Side-chain swaps in a nanobody against a nitrate ABC transporter ATPase

This site posed the problem of covering exposed aromatic and aliphatic side chains while accommodating the acidic and basic groups beside them. The target was a nitrate ABC transporter ATPase from Coriobacteriia, or possibly one domain of it. All structures and binding effects here were computed, and it would take experiments to confirm them.

Target sequence: MFDSTKTMREIATEDPLFAEFLVSKGFPFTVDNPITELVTFDDVVNVRQLDRDAFLAEYVEYRAARA

Starting nanobody: QVQLVESGGGMVQPGGSLRLSCAASGFDFEFYLLSWVRRAPGKGPEWVSTILVLLDIPYYADSVKGRFTISRDNAKNTLYLQMNSLKPEDTALYYCARDSGRSPRGWGLDHWGQGTQVTVSS

In silico complex, binder last:
């Protein structure tokens, strides 16, 4: 799902709701932030030491609430 | 509110060194591109250096490459510019700015500090 070669912009294009979720968690990966072209989700996970599976489980709930 | 406050400017002789600081607040600076831009008297802005803070990847204009070093201290939300081997043509007002991702001409800088003056003269 979160391939190390996909930028945050590519992920946001494929799943705009995930981009919204990231912003809600304090990660400002918006179209007007140039870092979205330059970093991947794996970069964020590795730098911030996120629990990838727990984080994505939160997204599943977030998505369900916004249907 | 987004704030960028530059400091560390001053007067030095050619060949000297200065270290500029930029204190950032009001945003998570690690998730942005931050730049140093300078404006010499009577001239338009000139891009100096940019850092991708999250990954610690620096970029430099050809005119400063090998002499200037951009860096950051994430714990202090502070950006630095170490300037070595200074020349009279480095004389300018130096600004710290947040890049909004517009054109390569640096016009996407959406927040600027007030600047810190660097003067290189004998």

Numbering runs sequentially along each chain, not by an antibody scheme. Every swap was made in the nanobody, on the best design so far, called the template.

The first mutant, Y32→R, L52→I, D99→E and S100→R, ranked level with the start and was not kept. R32 held on to target N33 but lost P28, while I52 stayed on target I35 and exchanged V39 for L38. Positions 99 and 100 only grazed the surface.

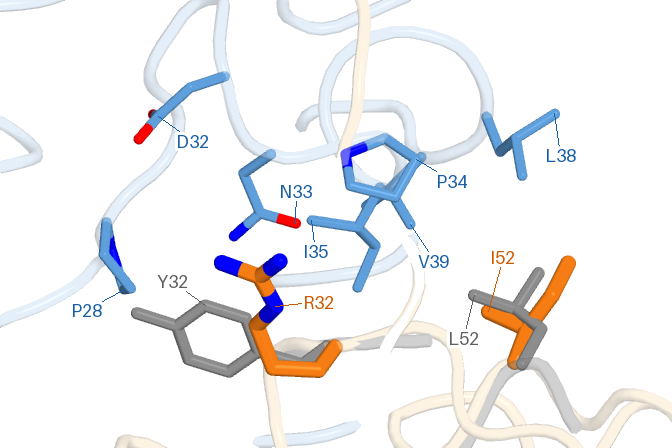
Y32→R and L52→I near target N33, I35 and L38, with old side chains gray, new ones orange and target residues blue. In every panel, a dashed line is a polar contact in that particular model; the discussion ignores those that don't recur across predictions.

L54→F had a positive predicted effect and gave a new template. In CDR2, leucine had touched target I35, V39 and V47; phenylalanine reached F27, F29, V39, V44 and V47. The larger ring probably filled this hydrophobic patch better, outweighing losses that included binder F31's backbone hydrogen bond to target N33.

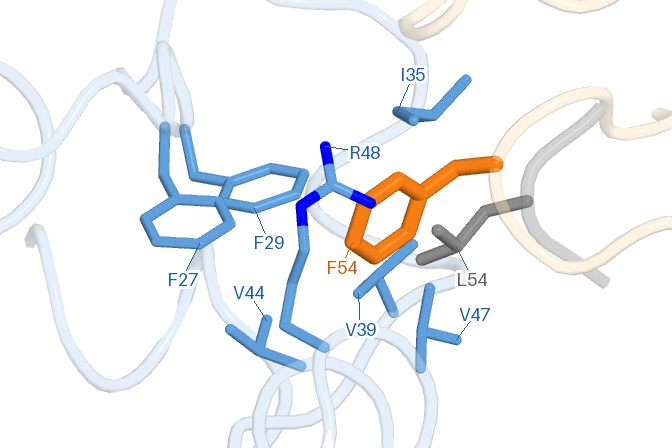
L54→F among target F27, F29, V39, V44 and V47.

Y32→V, L52→Y, F54→Y and L55→K together ranked far lower, with no reliable binding pose. The three CDR2 residues had covered much of the target's nonpolar surface, including I35, L38 and V39. Added bulk and polarity may have been unwelcome there, but no single swap could be blamed.

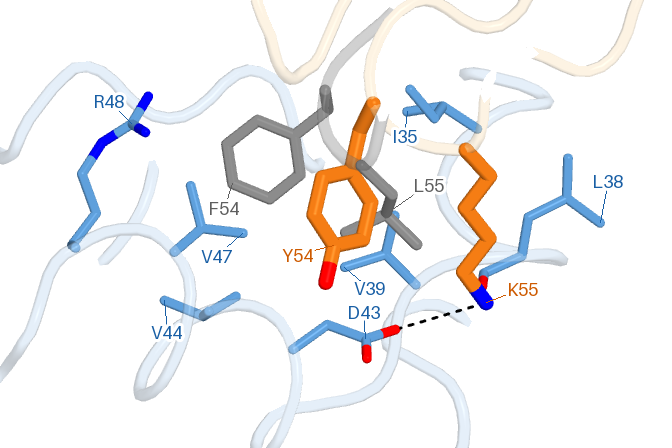
F54→Y and L55→K beside target V39, D43, V44 and V47.

The mutant carrying Y32→F, F54→N, S100→T and G101→L came out far behind and could not be placed with confidence. Positions 32, 100 and 101 had all lain near target P34. The likeliest culprit, though not isolated, was the small polar asparagine replacing the ring at 54.

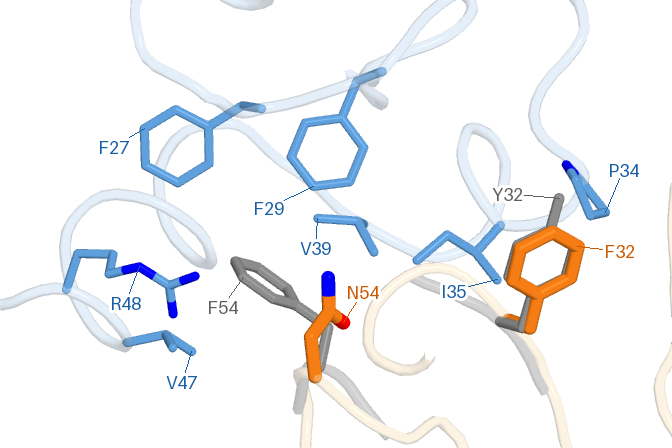
F54→N and Y32→F laid onto the template's pose, near target F27, F29, P34 and V39.

W107→R ranked higher and was carried forward. Neither side chain at this CDR3 position made a lasting contact with the target, so the contacts did not explain the gain.

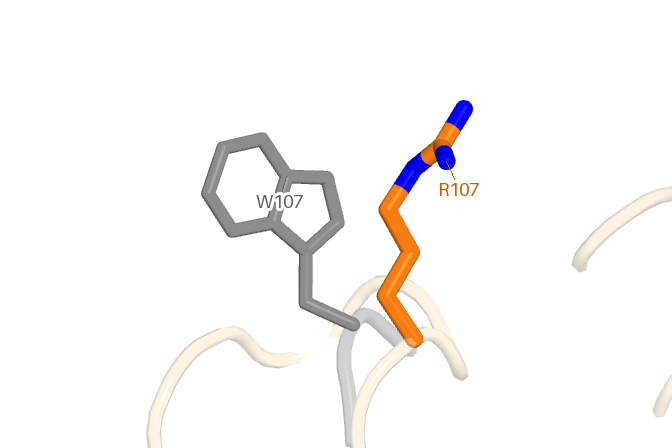
W107→R, with no target residue close enough to draw.

For E30→D with F54→W, the predicted effect was strongly negative, and the pose became uncertain. Binder E30 had formed a salt bridge with target R48. Aspartate may have been too short to maintain it, or tryptophan too large for the patch that held F54.

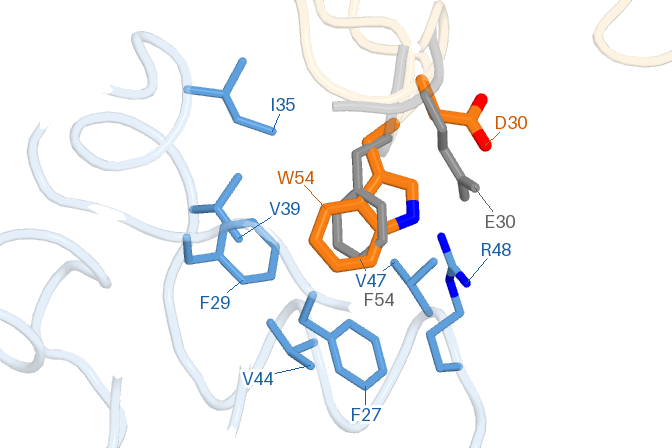
F54→W and E30→D near target F29, V39, V47 and R48.

E30→F alone fell far behind in the prediction. The salt bridge gave way to a ring that merely brushed target V47 and R48, and binder F54 lost target F27. Hydrophobic bulk was apparently no substitute for a complementary charge.

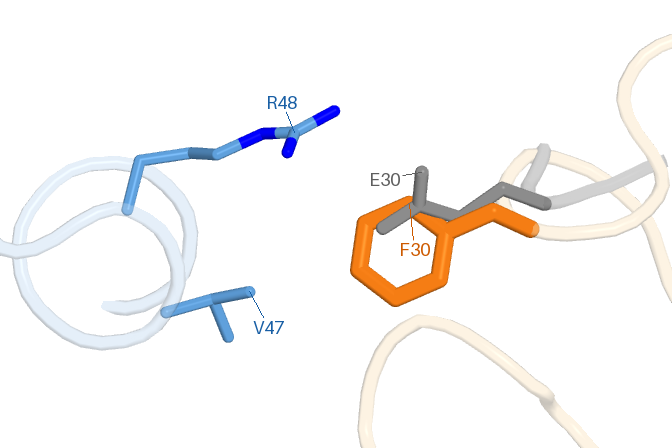
E30→F beside target V47 and R48.

Y32→A with S100→A came out ahead and became the template. Tyrosine had rested on target P34, whereas A32 just skimmed I35; position 100 stayed marginal. Binder L33 gained target P34 and binder L55 gained V39, although F54 lost target F27 and F29. Trimming may have let the loops settle differently, but neither alanine was tested alone.

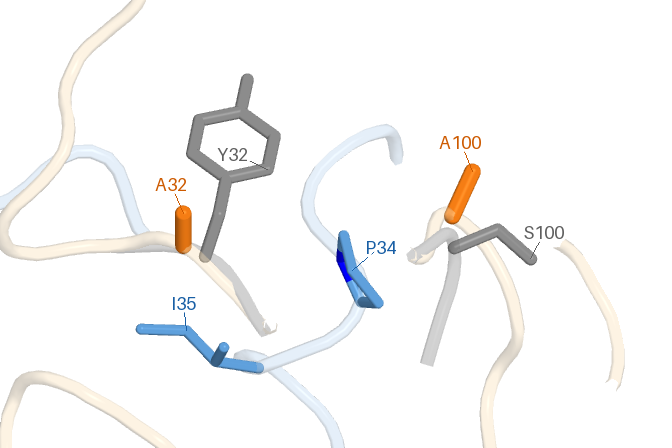
Y32→A and S100→A near target P34 and I35.

F31→M ranked much lower. In the template, this CDR1 phenylalanine lay against target F27, P28, F29 and I35 and again made its backbone hydrogen bond to N33. Methionine lost both F27 and that bond, suggesting that a flexible chain could not stand in for the flat ring.

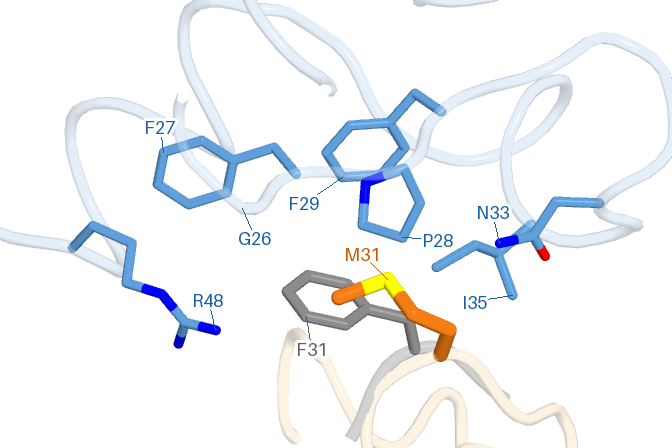
F31→M among target F27, P28, F29, N33 and I35.

Pairing L55→Y with P104→M had a large negative predicted effect and left no dependable pose. Binder L55 had contacted target V39 and D43, and P104 had sat on target L38. Crowding at 55 or loss of proline's rigidity in CDR3 could each have contributed.

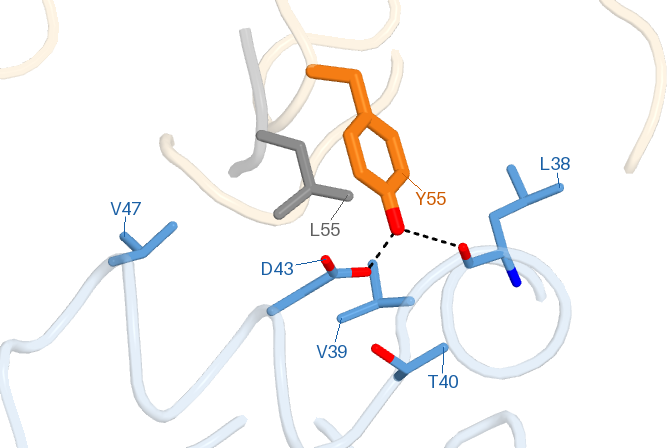
L55→Y near target L38, V39 and D43.

A32→Y, L33→F, F54→L and R102→G put the next mutant far behind, without a well-defined pose. Two swaps restored starting residues, one undoing the favorable ring at 54. Glycine also removed an arginine that had touched target E37 and hydrogen-bonded to the backbone of target V31, while position 33 grew beside target P34 and L38. Their separate costs were unresolved.

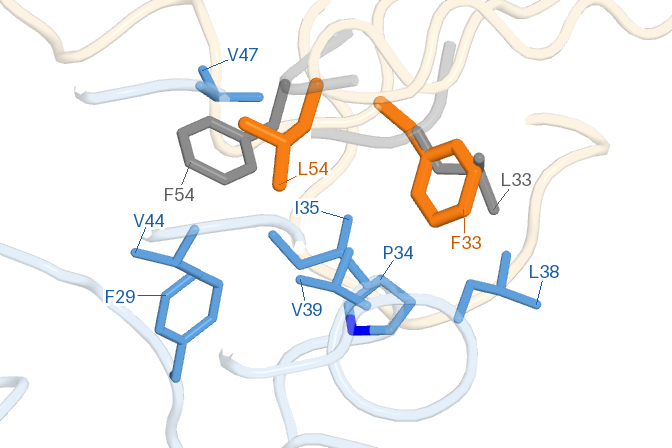
F54→L and L33→F near target P34, L38, V39 and V47.

With D99→P, R102→A, S103→D and L109→F, the predicted effect was positive, and all four entered the template. A102 gave up arginine's hydrogen bond but lay against target P34 as well as E37, while binder L33 lost P34. P99 only grazed target P34, as aspartate had, and 103 and 109 made no stable contact. A better CDR3 shape was possible, but the contacts offered no clear explanation.

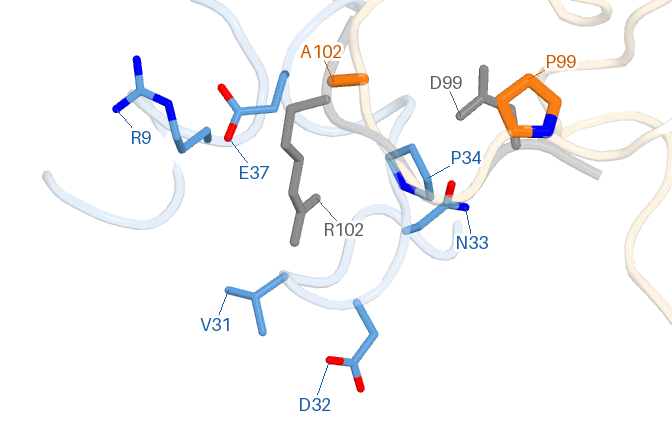
R102→A and D99→P near target V31, P34 and E37.

F54→Y ranked lower. Both rings touched target V39, V44 and V47, so the penalty plausibly came from placing a hydroxyl among valine side chains that could not hydrogen-bond to it.

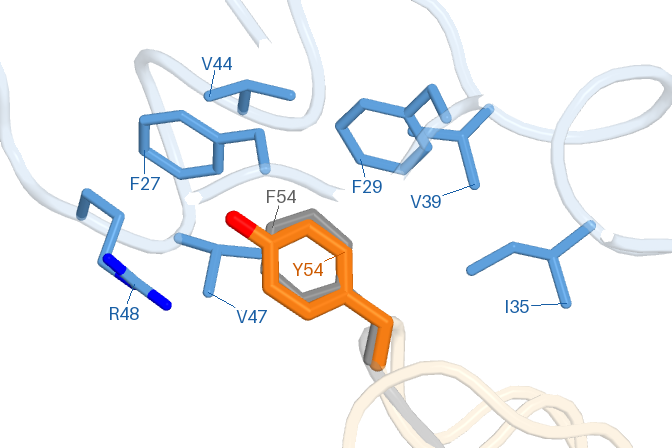
F54→Y among target V39, V44 and V47.

The predicted effect of E30→R was strongly negative. The salt bridge to target R48 was replaced by two positive charges close together, presumably turning attraction into repulsion.

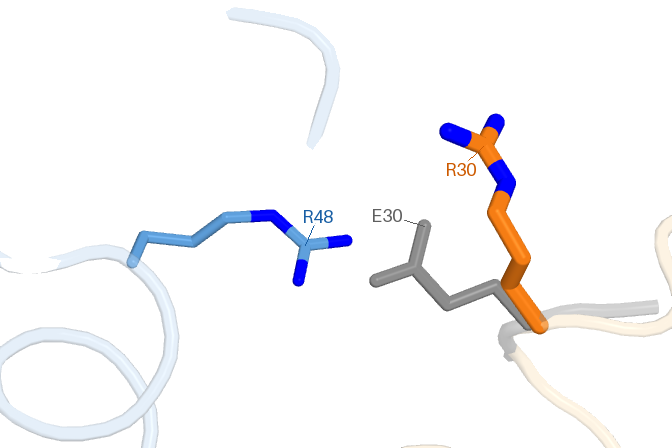
E30→R beside target R48.

L33→F came out behind. Leucine had touched only target L38, while phenylalanine added P34 and I35. The wider contact did not account for the loss, though the ring may have fitted awkwardly against this helix.

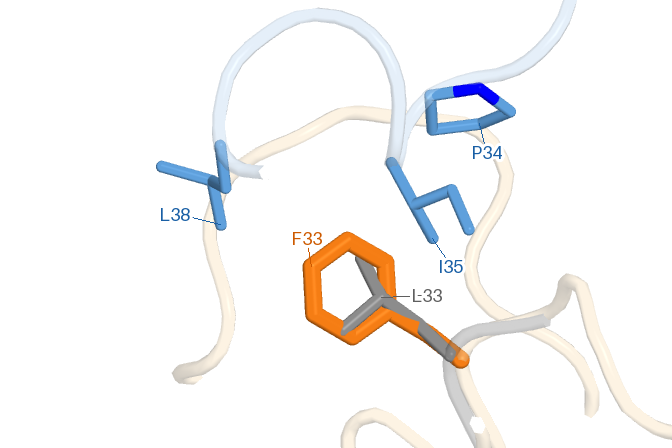
L33→F beside target P34, I35 and L38.

Combining F31→S, L33→D, L55→E and A102→N ranked far lower and yielded no trustworthy pose. All four replaced nonpolar contact residues with polar ones. This probably stripped the packing around target F27 to F29 and L38, and may have set binder E55 against the like charge of target D43.

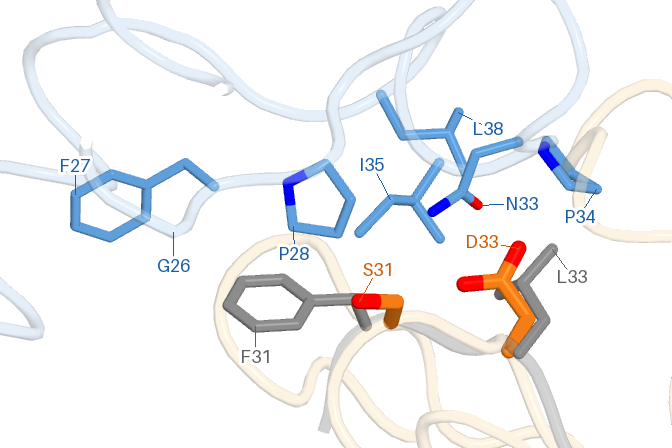
F31→S and L33→D laid onto the template's pose, near target F27, P28, I35 and L38.

F31→Y, L33→D, F54→Y and L55→D also finished far behind, with the binding arrangement unresolved. Tyrosine at 54 had already been unfavorable alone. A second hydroxyl at 31, and carboxylates where leucines had met target L38 and D43, likely added to the cost.

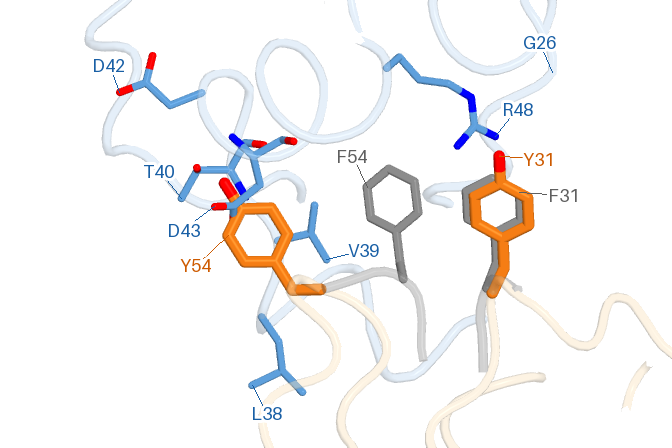
F54→Y and F31→Y, with target L38, V39, D43 and R48.

F31→I had a large negative predicted effect. Like methionine, isoleucine kept target P28, F29 and I35 but lost F27 and the backbone hydrogen bond to N33. Two aliphatic replacements with the same losses argued that aromatic shape mattered beyond hydrophobicity.

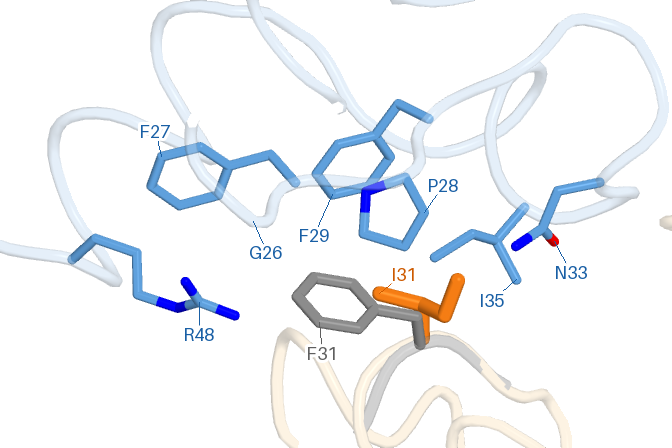
F31→I among target F27, P28, F29, N33 and I35.

P99→N left the ranking essentially unchanged, and proline stayed. Both residues only brushed target P34, suggesting that the interface asked little of this side chain.

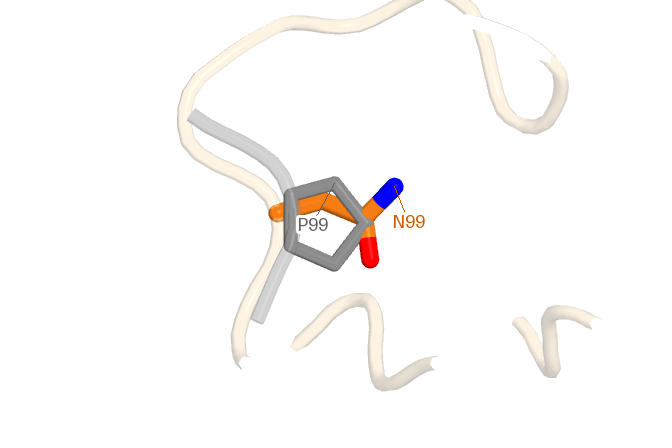
P99→N, with no target residue close enough to draw.

The best design overall carried Y32→A, L54→F, D99→P, S100→A, R102→A, S103→D, W107→R and L109→F. It ranked far higher than the start, and its interface was predicted with confidence.

Final nanobody: QVQLVESGGGMVQPGGSLRLSCAASGFDFEFALLSWVRRAPGKGPEWVSTILVFLDIPYYADSVKGRFTISRDNAKNTLYLQMNSLKPEDTALYYCARPAGADPRGRGFDHWGQGTQVTVSS

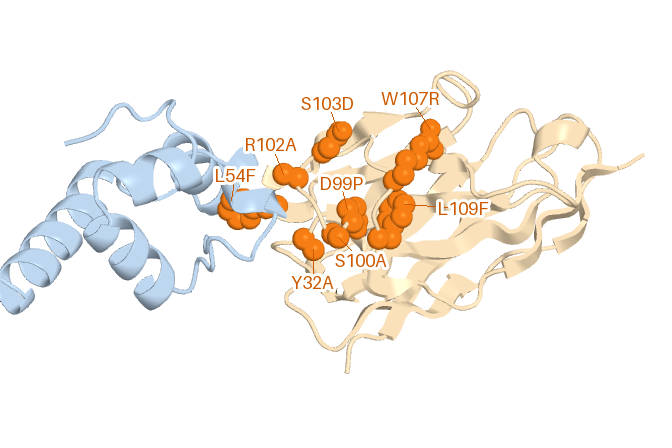
The final complex, with the target pale blue, the binder pale orange and side chains that differ from the start as orange spheres.

The predictions favored a binder built around two phenylalanines and one acid: F31 against target F27, P28, F29 and I35, F54 on target V39, V44 and V47, and E30 paired with target R48. Around them, binder leucines 33, 52 and 55 covered target I35, L38 and D43, and A102 met target P34 and E37. Alanines at 32 and 100 were favored as a pair, and arginine at 107 helped without a steady contact. The changes to avoid were an aliphatic residue at 31, a ring hydroxyl at 54, phenylalanine at 33, and loss or reversal of the charge at 30. Several polar swaps at once across the hydrophobic face were also strongly disfavored.